# Nanobody changes at the interface with a DUF448 protein

The target was the DUF448 domain-containing protein from Helicobacter pametensis.

Target sequence: MADFEKMHSLASAKSIRMCVVCRNRFVQKDLLRLSMRGDGLKVFDGYGRSFYLCPECLKNPKSEDRLAKIKKFDAQARHQMKEIIVLWESRSRNLLQS

Starting nanobody, numbered sequentially along the chain: QVQLQESGGGSVQAGGSLRLSCVASGSTSPFLMMDWYRQAPGKQRELVAGILFNIITAYGDFVKGRFTISRDNAKNTVYLQMDSLKPEDTAVYYCAAVRRKNPSTLQSYWGHGTQVTVSS

A model of the two together, with the target as the first chain:
């Protein structure tokens, strides 16, 4: 009984995925699931190929170069990642105000 | 047509709580960022809370642990739980969101705002 419940709990509760940059393993809910398509970098919406990125690697400026190398991201994808991070970092100055 | 609709504002006594909601509609893709801003009369609009990629959060310094931003699983609704409210929290609260419109363009959207009034 206990072993069966433990097995079911593990199977249903934890999906382990790897951050594409640091290669560390995380519970899936703690990772960003992103996609890169013709219309740009997006949060995964169930469509197309996706990859996982941990929050620490997202905030690390060096991750842009690694993503380009690892996932065949072109200069556009690298720019889009930087653009989003810069926008996020500068929000304390109310840059989203018109 | 992306539209953001705030709700949950109102009047409350100091020390009380309110929960703001913002529902986004008309987008064919998930938002990269969703935020709450506020503006009191005569003051500059300021960041209250934000969430990036549904995981990373940030709060204005004045929040000091009293407010919590969250999203529901649908990704198009963001909440702001406001506890231990003070008269200085009185303001119009705005929802804002950012999405990628096309490969070269990030686009911002703003709601109409909801009034929060905290009485001493």
């Amino acid at each position: 009984m206990a072993d069966f419940e433990k097995m079911h709990s593990l199977a249903s509760a934890k999906s382990i995925r790897m951050c594409v940059v640091c290669r560390n393993r995380f519970v899936q809910k703690d990772l960003l699931r992103l996609s890169m398509r013709g219309d740009g970098l997006k949060v995964f919406d169930g469509y197309g190929r996706s990859f996982y990125l941990c929050p620490e690697c997202l905030k690390n400026p060096k991750s842009e170069d690694r993503l380009a190398k690892i996932k065949k991201f072109d200069a556009q994808a690298r720019h889009q990642m930087k653009e989003i991070i810069v926008l996020w970092e500068s929000r304390s100055r109310n840059l989203l105000q018109s | 047509q992306v539209q953001l609709q705030e709700s949950g504002g109102g009047s409350v006594q100091a020390g009380g709580s309110l929960r703001l909601s913002c529902v986004a509609s008309g987008s064919t893709s998930p938002f990269l960022m969703m935020d709450w801003y506020r503006q009191a009369p005569g003051k500059q609009r300021e960041l209250v809370a934000g969430i990036l990629f549904n995981i990373i959060t940030a709060y204005g310094d004045f929040v000091k642990g009293r407010f919590t931003i969250s999203r529901d699983n649908a990704k198009n609704t963001v909440y702001l739980q406001m506890d231990s409210l003070k008269p200085e929290d009185t303001a119009v609260y705005y929802c804002a969101a950012v999405r990628r419109k096309n490969p070269s363009t990030l686009q911002s959207y703003w709601g109409h705002g909801t009034q929060v009034t905290v009485s001493s």

All structures and binding effects here were predicted, and experiments might show otherwise.

## CDR2 and its neighboring loops

Design 1 made G50T+I56L+R100V in the starting binder. In CDR2, G50 had grazed target W88 and R91, and I56 had lain against target P55 and W88. In CDR3, R100 had met target G40 and Q80 and formed a salt bridge with E83. The changes were predicted to favor complex formation, and this design became the parent, the best so far and the basis for further changes. In a shifted pose, T50 settled against target W88 and R91, L56 added target K59, and V100 made only faint contacts. Better filling of the space around W88 may have outweighed the lost salt bridge, although no change was tested alone.

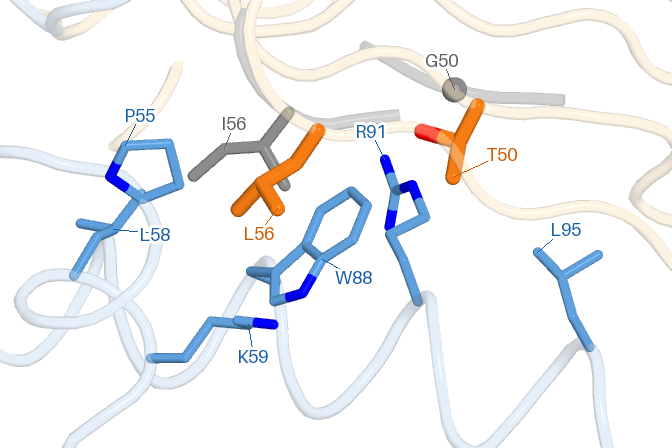
I56L and G50T near target P55, K59, W88 and R91, with old side chains gray, new ones orange and target residues blue. Here and below, any dashes link polar atoms that lie close in one sampled model; the description keeps to bonds found in a majority of the models.

Design 2 was I55V+A58E, both in CDR2. I55 had contacted target D30, L31, L32 and P55, and A58 had rested on target W88. The variant was predicted to bind much more weakly than the parent and was dropped. E58 still met W88, but V55 no longer reached P55, and binder L52 lost target L58. Valine, one carbon shorter, may have underfilled this largely nonpolar site.

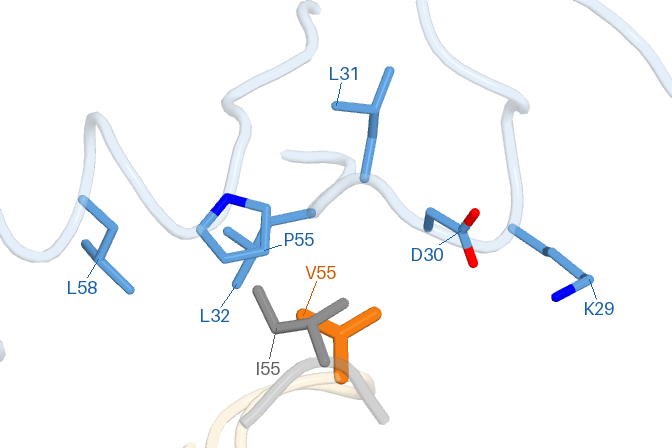
I55V beside target D30, L31, L32 and P55.

Design 3 combined S29L+T57S+A58E+N102L. S29 in CDR1 had brushed target D45, T57 and A58 had sat by target W88, and N102 in CDR3 had contacted target D39. In the models, the set appeared to boost binding, and it became the parent. L29 lay more fully against D45, while the other three kept their partners. Binder L32 gained target L32, and binder V100 closed on target I84, so tighter nonpolar packing was a plausible cause. A58E was tolerated here, which pointed to I55V as the likelier liability in design 2.

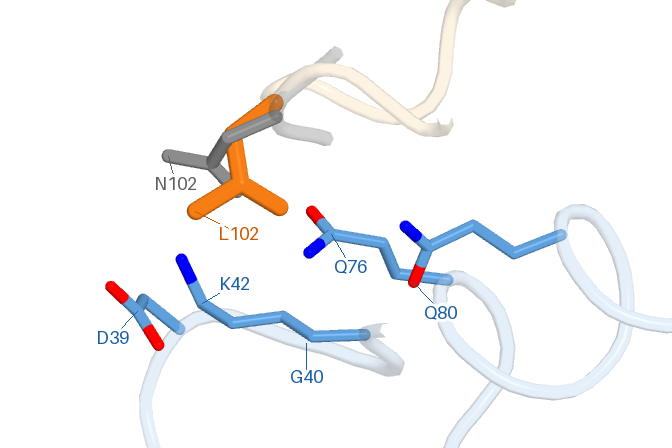
N102L near target D39, G40 and Q76.

Design 4 was F53L+L56K+S57R+L106F. In CDR2, F53 had covered target L32 and V43, L56 had contacted target P55, L58, K59 and W88, and S57 had skimmed W88. L106 in CDR3 had met target E83 and L87. By prediction, the variant probably bound far worse, and it was discarded. It could not be placed reliably on the target. One possible cause was K56, which brought positive charge to a mostly hydrophobic site beside target K59.

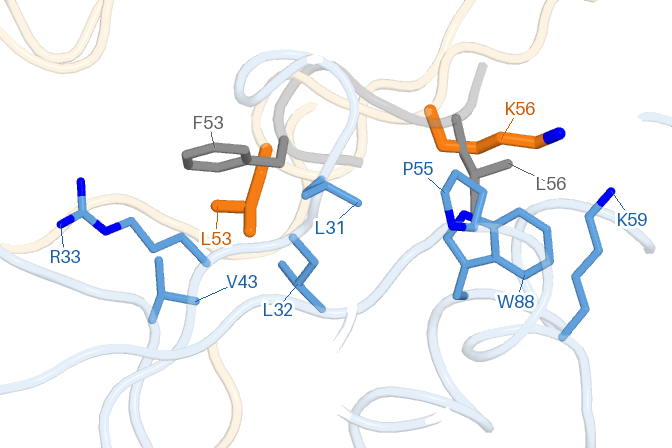
L56K and F53L with target L32, V43, P55, K59 and W88.

Design 5 paired M33Q+I55M. M33 in CDR1 had spanned target L87, W88 and R91, and I55 had occupied the site between target L31 and P55. The computed verdict was a probable large impairment, so the parent stayed. No dependable binding geometry emerged. Glutamine may have been too polar for the target's helix face, or flexible methionine a poor substitute for branched isoleucine.

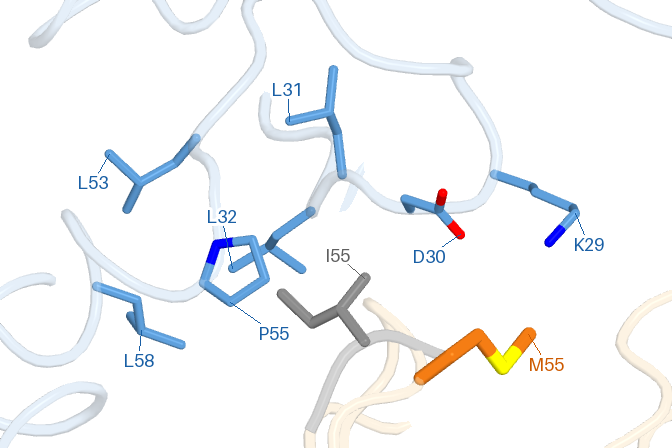
I55M near target L31, L32 and P55, with the variant laid onto the parent's pose.

Design 6 was I55W+S57D. I55 had contacted target D30 to L32 and P55, whereas S57 had only brushed target W88. Binding was expected to be far weaker than the parent's, and neither change was kept. W55 traded target L31 and L32 for W88, and D57 grazed target R91. The pose shifted, pulling binder L29 and P30 off target D45, which suggested that the indole was too bulky for the site.

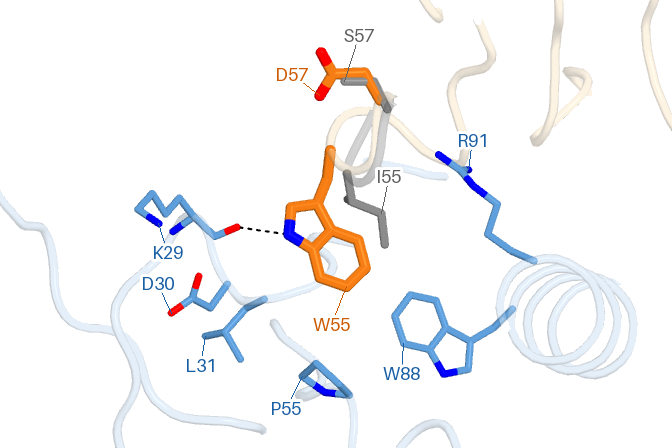
I55W and S57D near target D30, P55, W88 and R91, with the parent laid onto the new pose.

## Contacts along the target's W88 helix and beside it

Design 7 restored starting residues through L29S+T50G+L102N. L29 had contacted target D45, T50 had met target W88, R91 and L95, and L102 had lain against target D39. Relative to the parent, the set seemed in the models to strongly disfavor complex formation, and it was dropped. All three positions retained only faint contacts, and framework L47 lost target L95. Glycine presumably left a gap against the helix, though the three reversions could not be separated.

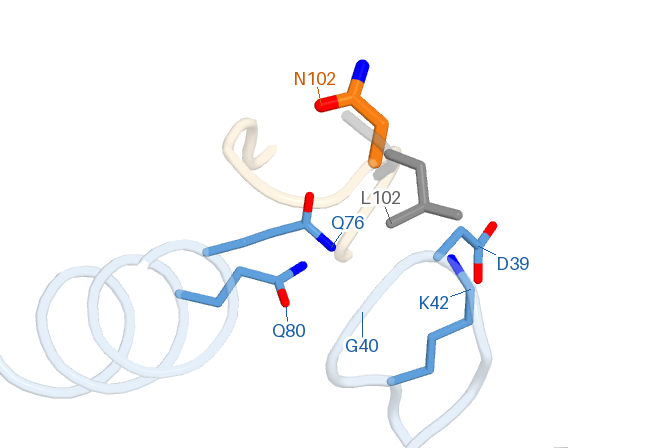
L102N near target D39, G40 and Q80.

Design 8 was L52M+L56R+V100T+S104I. L52 in CDR2 had bridged target L32, L58 and W88, L56 had lain between target P55 and W88, and V100 had met target I84. S104 in CDR3 had lacked a consistent partner. The variant was predicted to show much weaker binding and was set aside. Its position on the target was uncertain. As in design 4, a cation at position 56 may have been unwelcome near target K59, and T100 also put a hydroxyl where valine had met a hydrophobic partner.

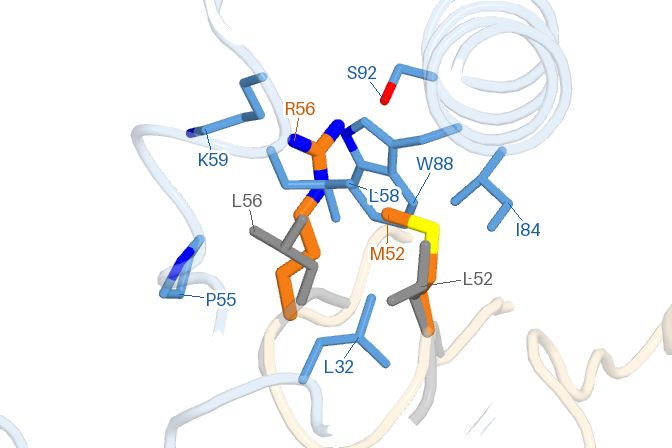
L56R and L52M near target L32, L58, K59 and W88, with the variant laid onto the parent's pose.

Design 9 introduced L52R+L106K. L52 had sat among target L32, L58 and W88, and L106 against target E83 and L87. In the calculations, the pair appeared to compromise binding severely, and the parent was retained. The binder took a different pose, with R52 hydrogen bonding to the backbone of target L87 and S90, and K106 contacting target V86 and hydrogen bonding to S90. These polar contacts apparently could not replace the burial of two leucines.

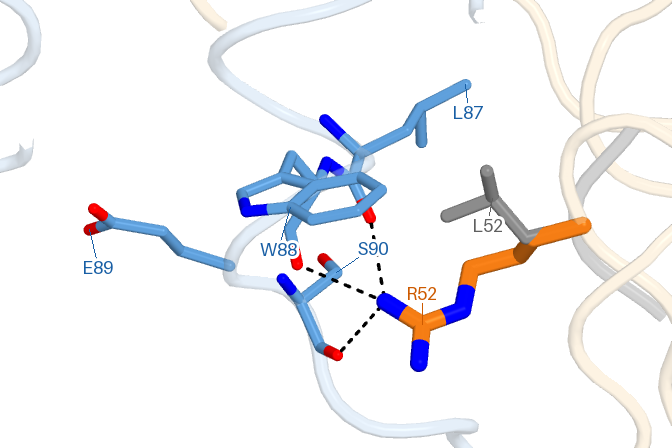
L52R near target L87, W88 and S90, with the parent laid onto the new pose.

## CDR1 and the surrounding contacts

Design 10 was L32V+T105N. Binder L32 in CDR1 had reached target L32, V43 and I84, while T105 in CDR3 had skimmed target E83. According to the models, the variant probably bound much worse, and it was not kept. N105 remained peripheral, but V32 only grazed target I84 and L87, and binder L29 and P30 lost target D45. Valine seemed too short to span the space between the target's strands and helix.

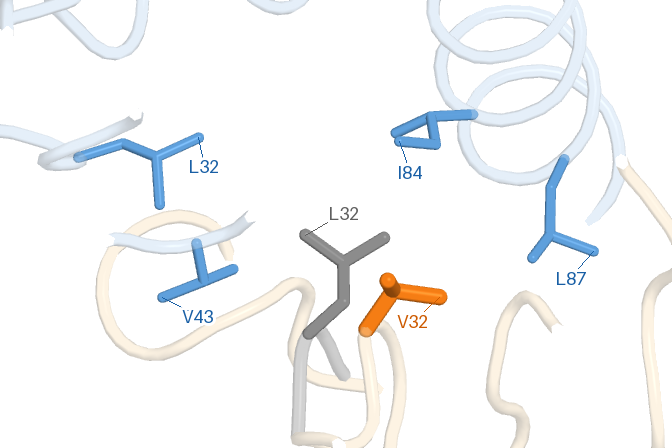
Binder L32V among target L32, V43, I84 and L87.

Design 11 paired L29S+F53N. L29 had contacted target D45, and F53 had covered target L32 and V43. The prediction was a probable improvement, and this design became the parent. S29 had no regular partner, and N53 kept only target L32. These reduced contacts did not explain the gain. The result did suggest that position 53 needed no ring, and that L29S was not the main liability in design 7.

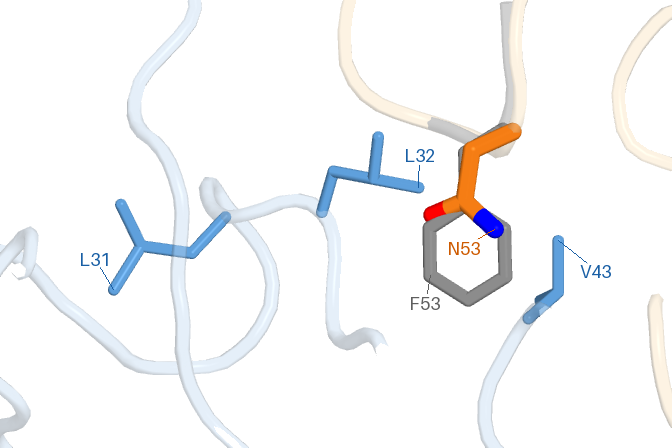
F53N beside target L31, L32 and V43.

Design 12 combined L32Y+Y59W+S104I. Binder L32 had fitted among target L32, V43 and I84, Y59 in CDR2 had brushed target L95, and S104 had made no lasting contact. The expected binding was far weaker than the parent's, so the design was dropped. No trustworthy pose was obtained. Tyrosine may have overfilled the leucine's site, although S104I, shared with design 8, could also have contributed.

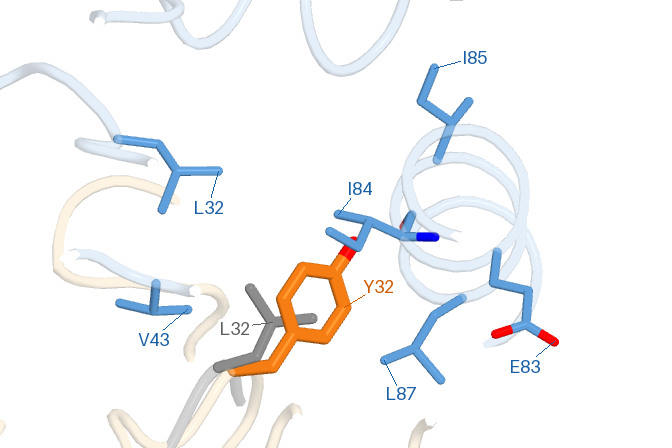
Binder L32Y near target L32, V43 and I84, with the variant laid onto the parent's pose.

Design 13 was M33I+D35E+L106F. M33 had spanned target L87, W88 and R91, D35 in CDR1 had formed a salt bridge with R91, and L106 had met target E83 and L87. The set was predicted to leave complex formation essentially unaffected, and the parent stayed. I33 lost R91, E35 preserved the salt bridge, and F106 added target I84. Small gains and losses elsewhere may have cancelled, with each changed position keeping its hydrophobic or acidic character.

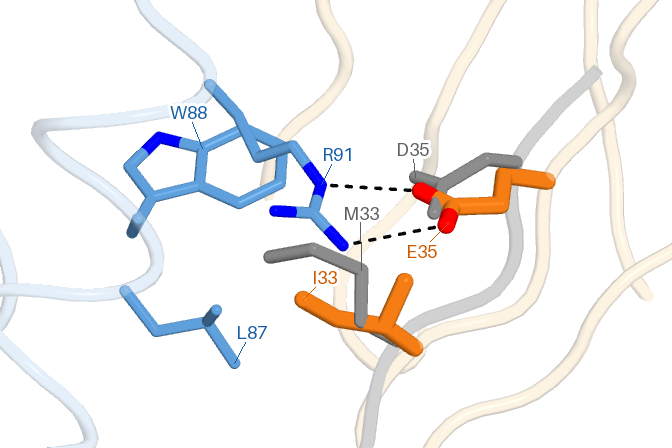
M33I and D35E against target L87, W88 and R91.

Design 14 was L32H+L52F+N53S. Binder L32, L52 and N53 had all converged on target L32, with binder L32 also reaching target V43 and I84, and L52 reaching target L58 and W88. The variant was computed to show much weaker binding and was discarded. In a different pose, H32 hydrogen bonded to target E83, F52 lay against target L87 and R91, and S53 hydrogen bonded to the backbone of target F44. The two rings presumably fitted poorly where the leucines had been.

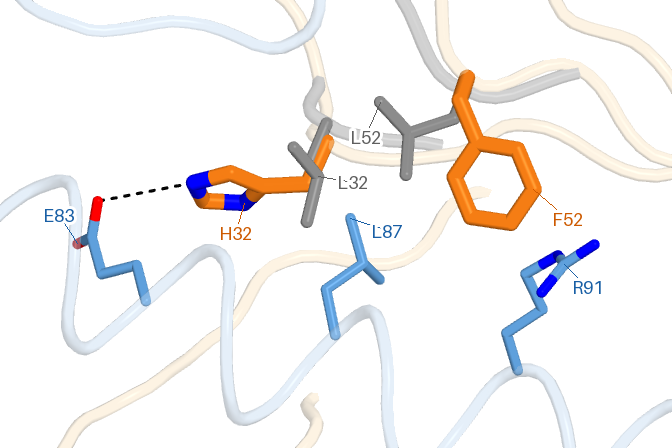
L52F and L32H near target E83, L87 and R91, with the parent laid onto the new pose.

## CDR2 and CDR3 with the adjoining CDR1 site

Design 15 combined I55L+V98P+T105S. I55 had contacted target D30 to L32 and P55, V98 in CDR3 had rested on target L87, and T105 had grazed target E83. In the models, the changes appeared to compromise binding heavily, and none was kept. L55 lost P55, P98 only brushed target L87 and R91, and S105 had no steady partner. Binder L102 and L106 also lost target D39 and E83, respectively. Proline may have distorted CDR3, while leucine, like valine, seemed a poorer fit at position 55.

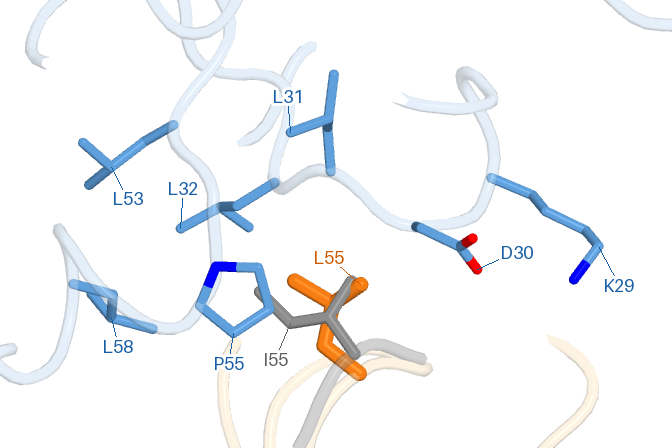
I55L beside target D30, L31, L32 and P55.

Design 16 was L32M+T50E+Y59M. Binder L32 had contacted target L32, V43 and I84, T50 had met target W88, R91 and L95, and Y59 had skimmed L95. The variant was predicted to bind far worse, and the parent stood. The binder adopted another pose, in which M32 lay along target Q80, E83, I84 and L87, E50 only grazed R91, and M59 had no consistent contact. Despite the nearby arginine, glutamate may have been too long and charged for the snug site beside W88.

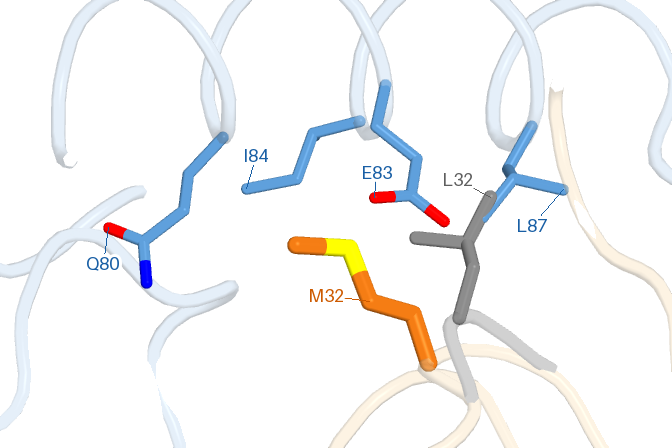
L32M near target Q80, E83, I84 and L87, with the parent laid onto the new pose.

## What the predictions favored

Design 11 was the best overall, with a confidently modelled interface and predicted binding far better than the start's. It carried G50T+F53N+I56L+T57S+A58E+R100V+N102L.

Final sequence: QVQLQESGGGSVQAGGSLRLSCVASGSTSPFLMMDWYRQAPGKQRELVATILNNILSEYGDFVKGRFTISRDNAKNTVYLQMDSLKPEDTAVYYCAAVRVKLPSTLQSYWGHGTQVTVSS

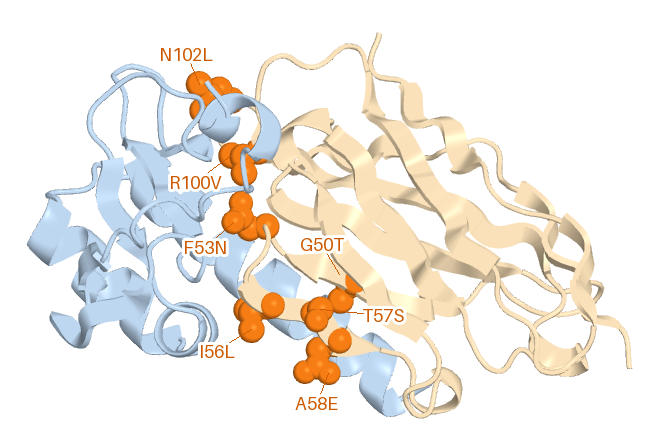
The whole final complex, with the target pale blue, the binder pale orange and side chains that differ from the start as orange spheres.

The predictions favored closely fitted aliphatic side chains over the target's hydrophobic surface, although every design changed several residues, so single-position preferences remained inferences. Binder L32 and L52 linked target L32 to helix residues I84 and W88, respectively. I55 filled the site between target L31 and P55, and L56 lay between target P55 and W88. Along the helix, the models favored a small threonine at binder position 50, hydrophobic residues at 33, 98, 100 and 106, and an acid at 35 to pair with target R91. At the edges, N53, E58 and L102 were all accommodated.

The predictions argued against shrinking, enlarging or reshaping binder L32 and I55, since every design that did so fared far worse. They also disfavored designs with cations at 52 or 56, glutamine at 33, glycine or glutamate at 50, or proline at 98. New hydrogen bonds did not compensate when the hydrophobic contacts were displaced.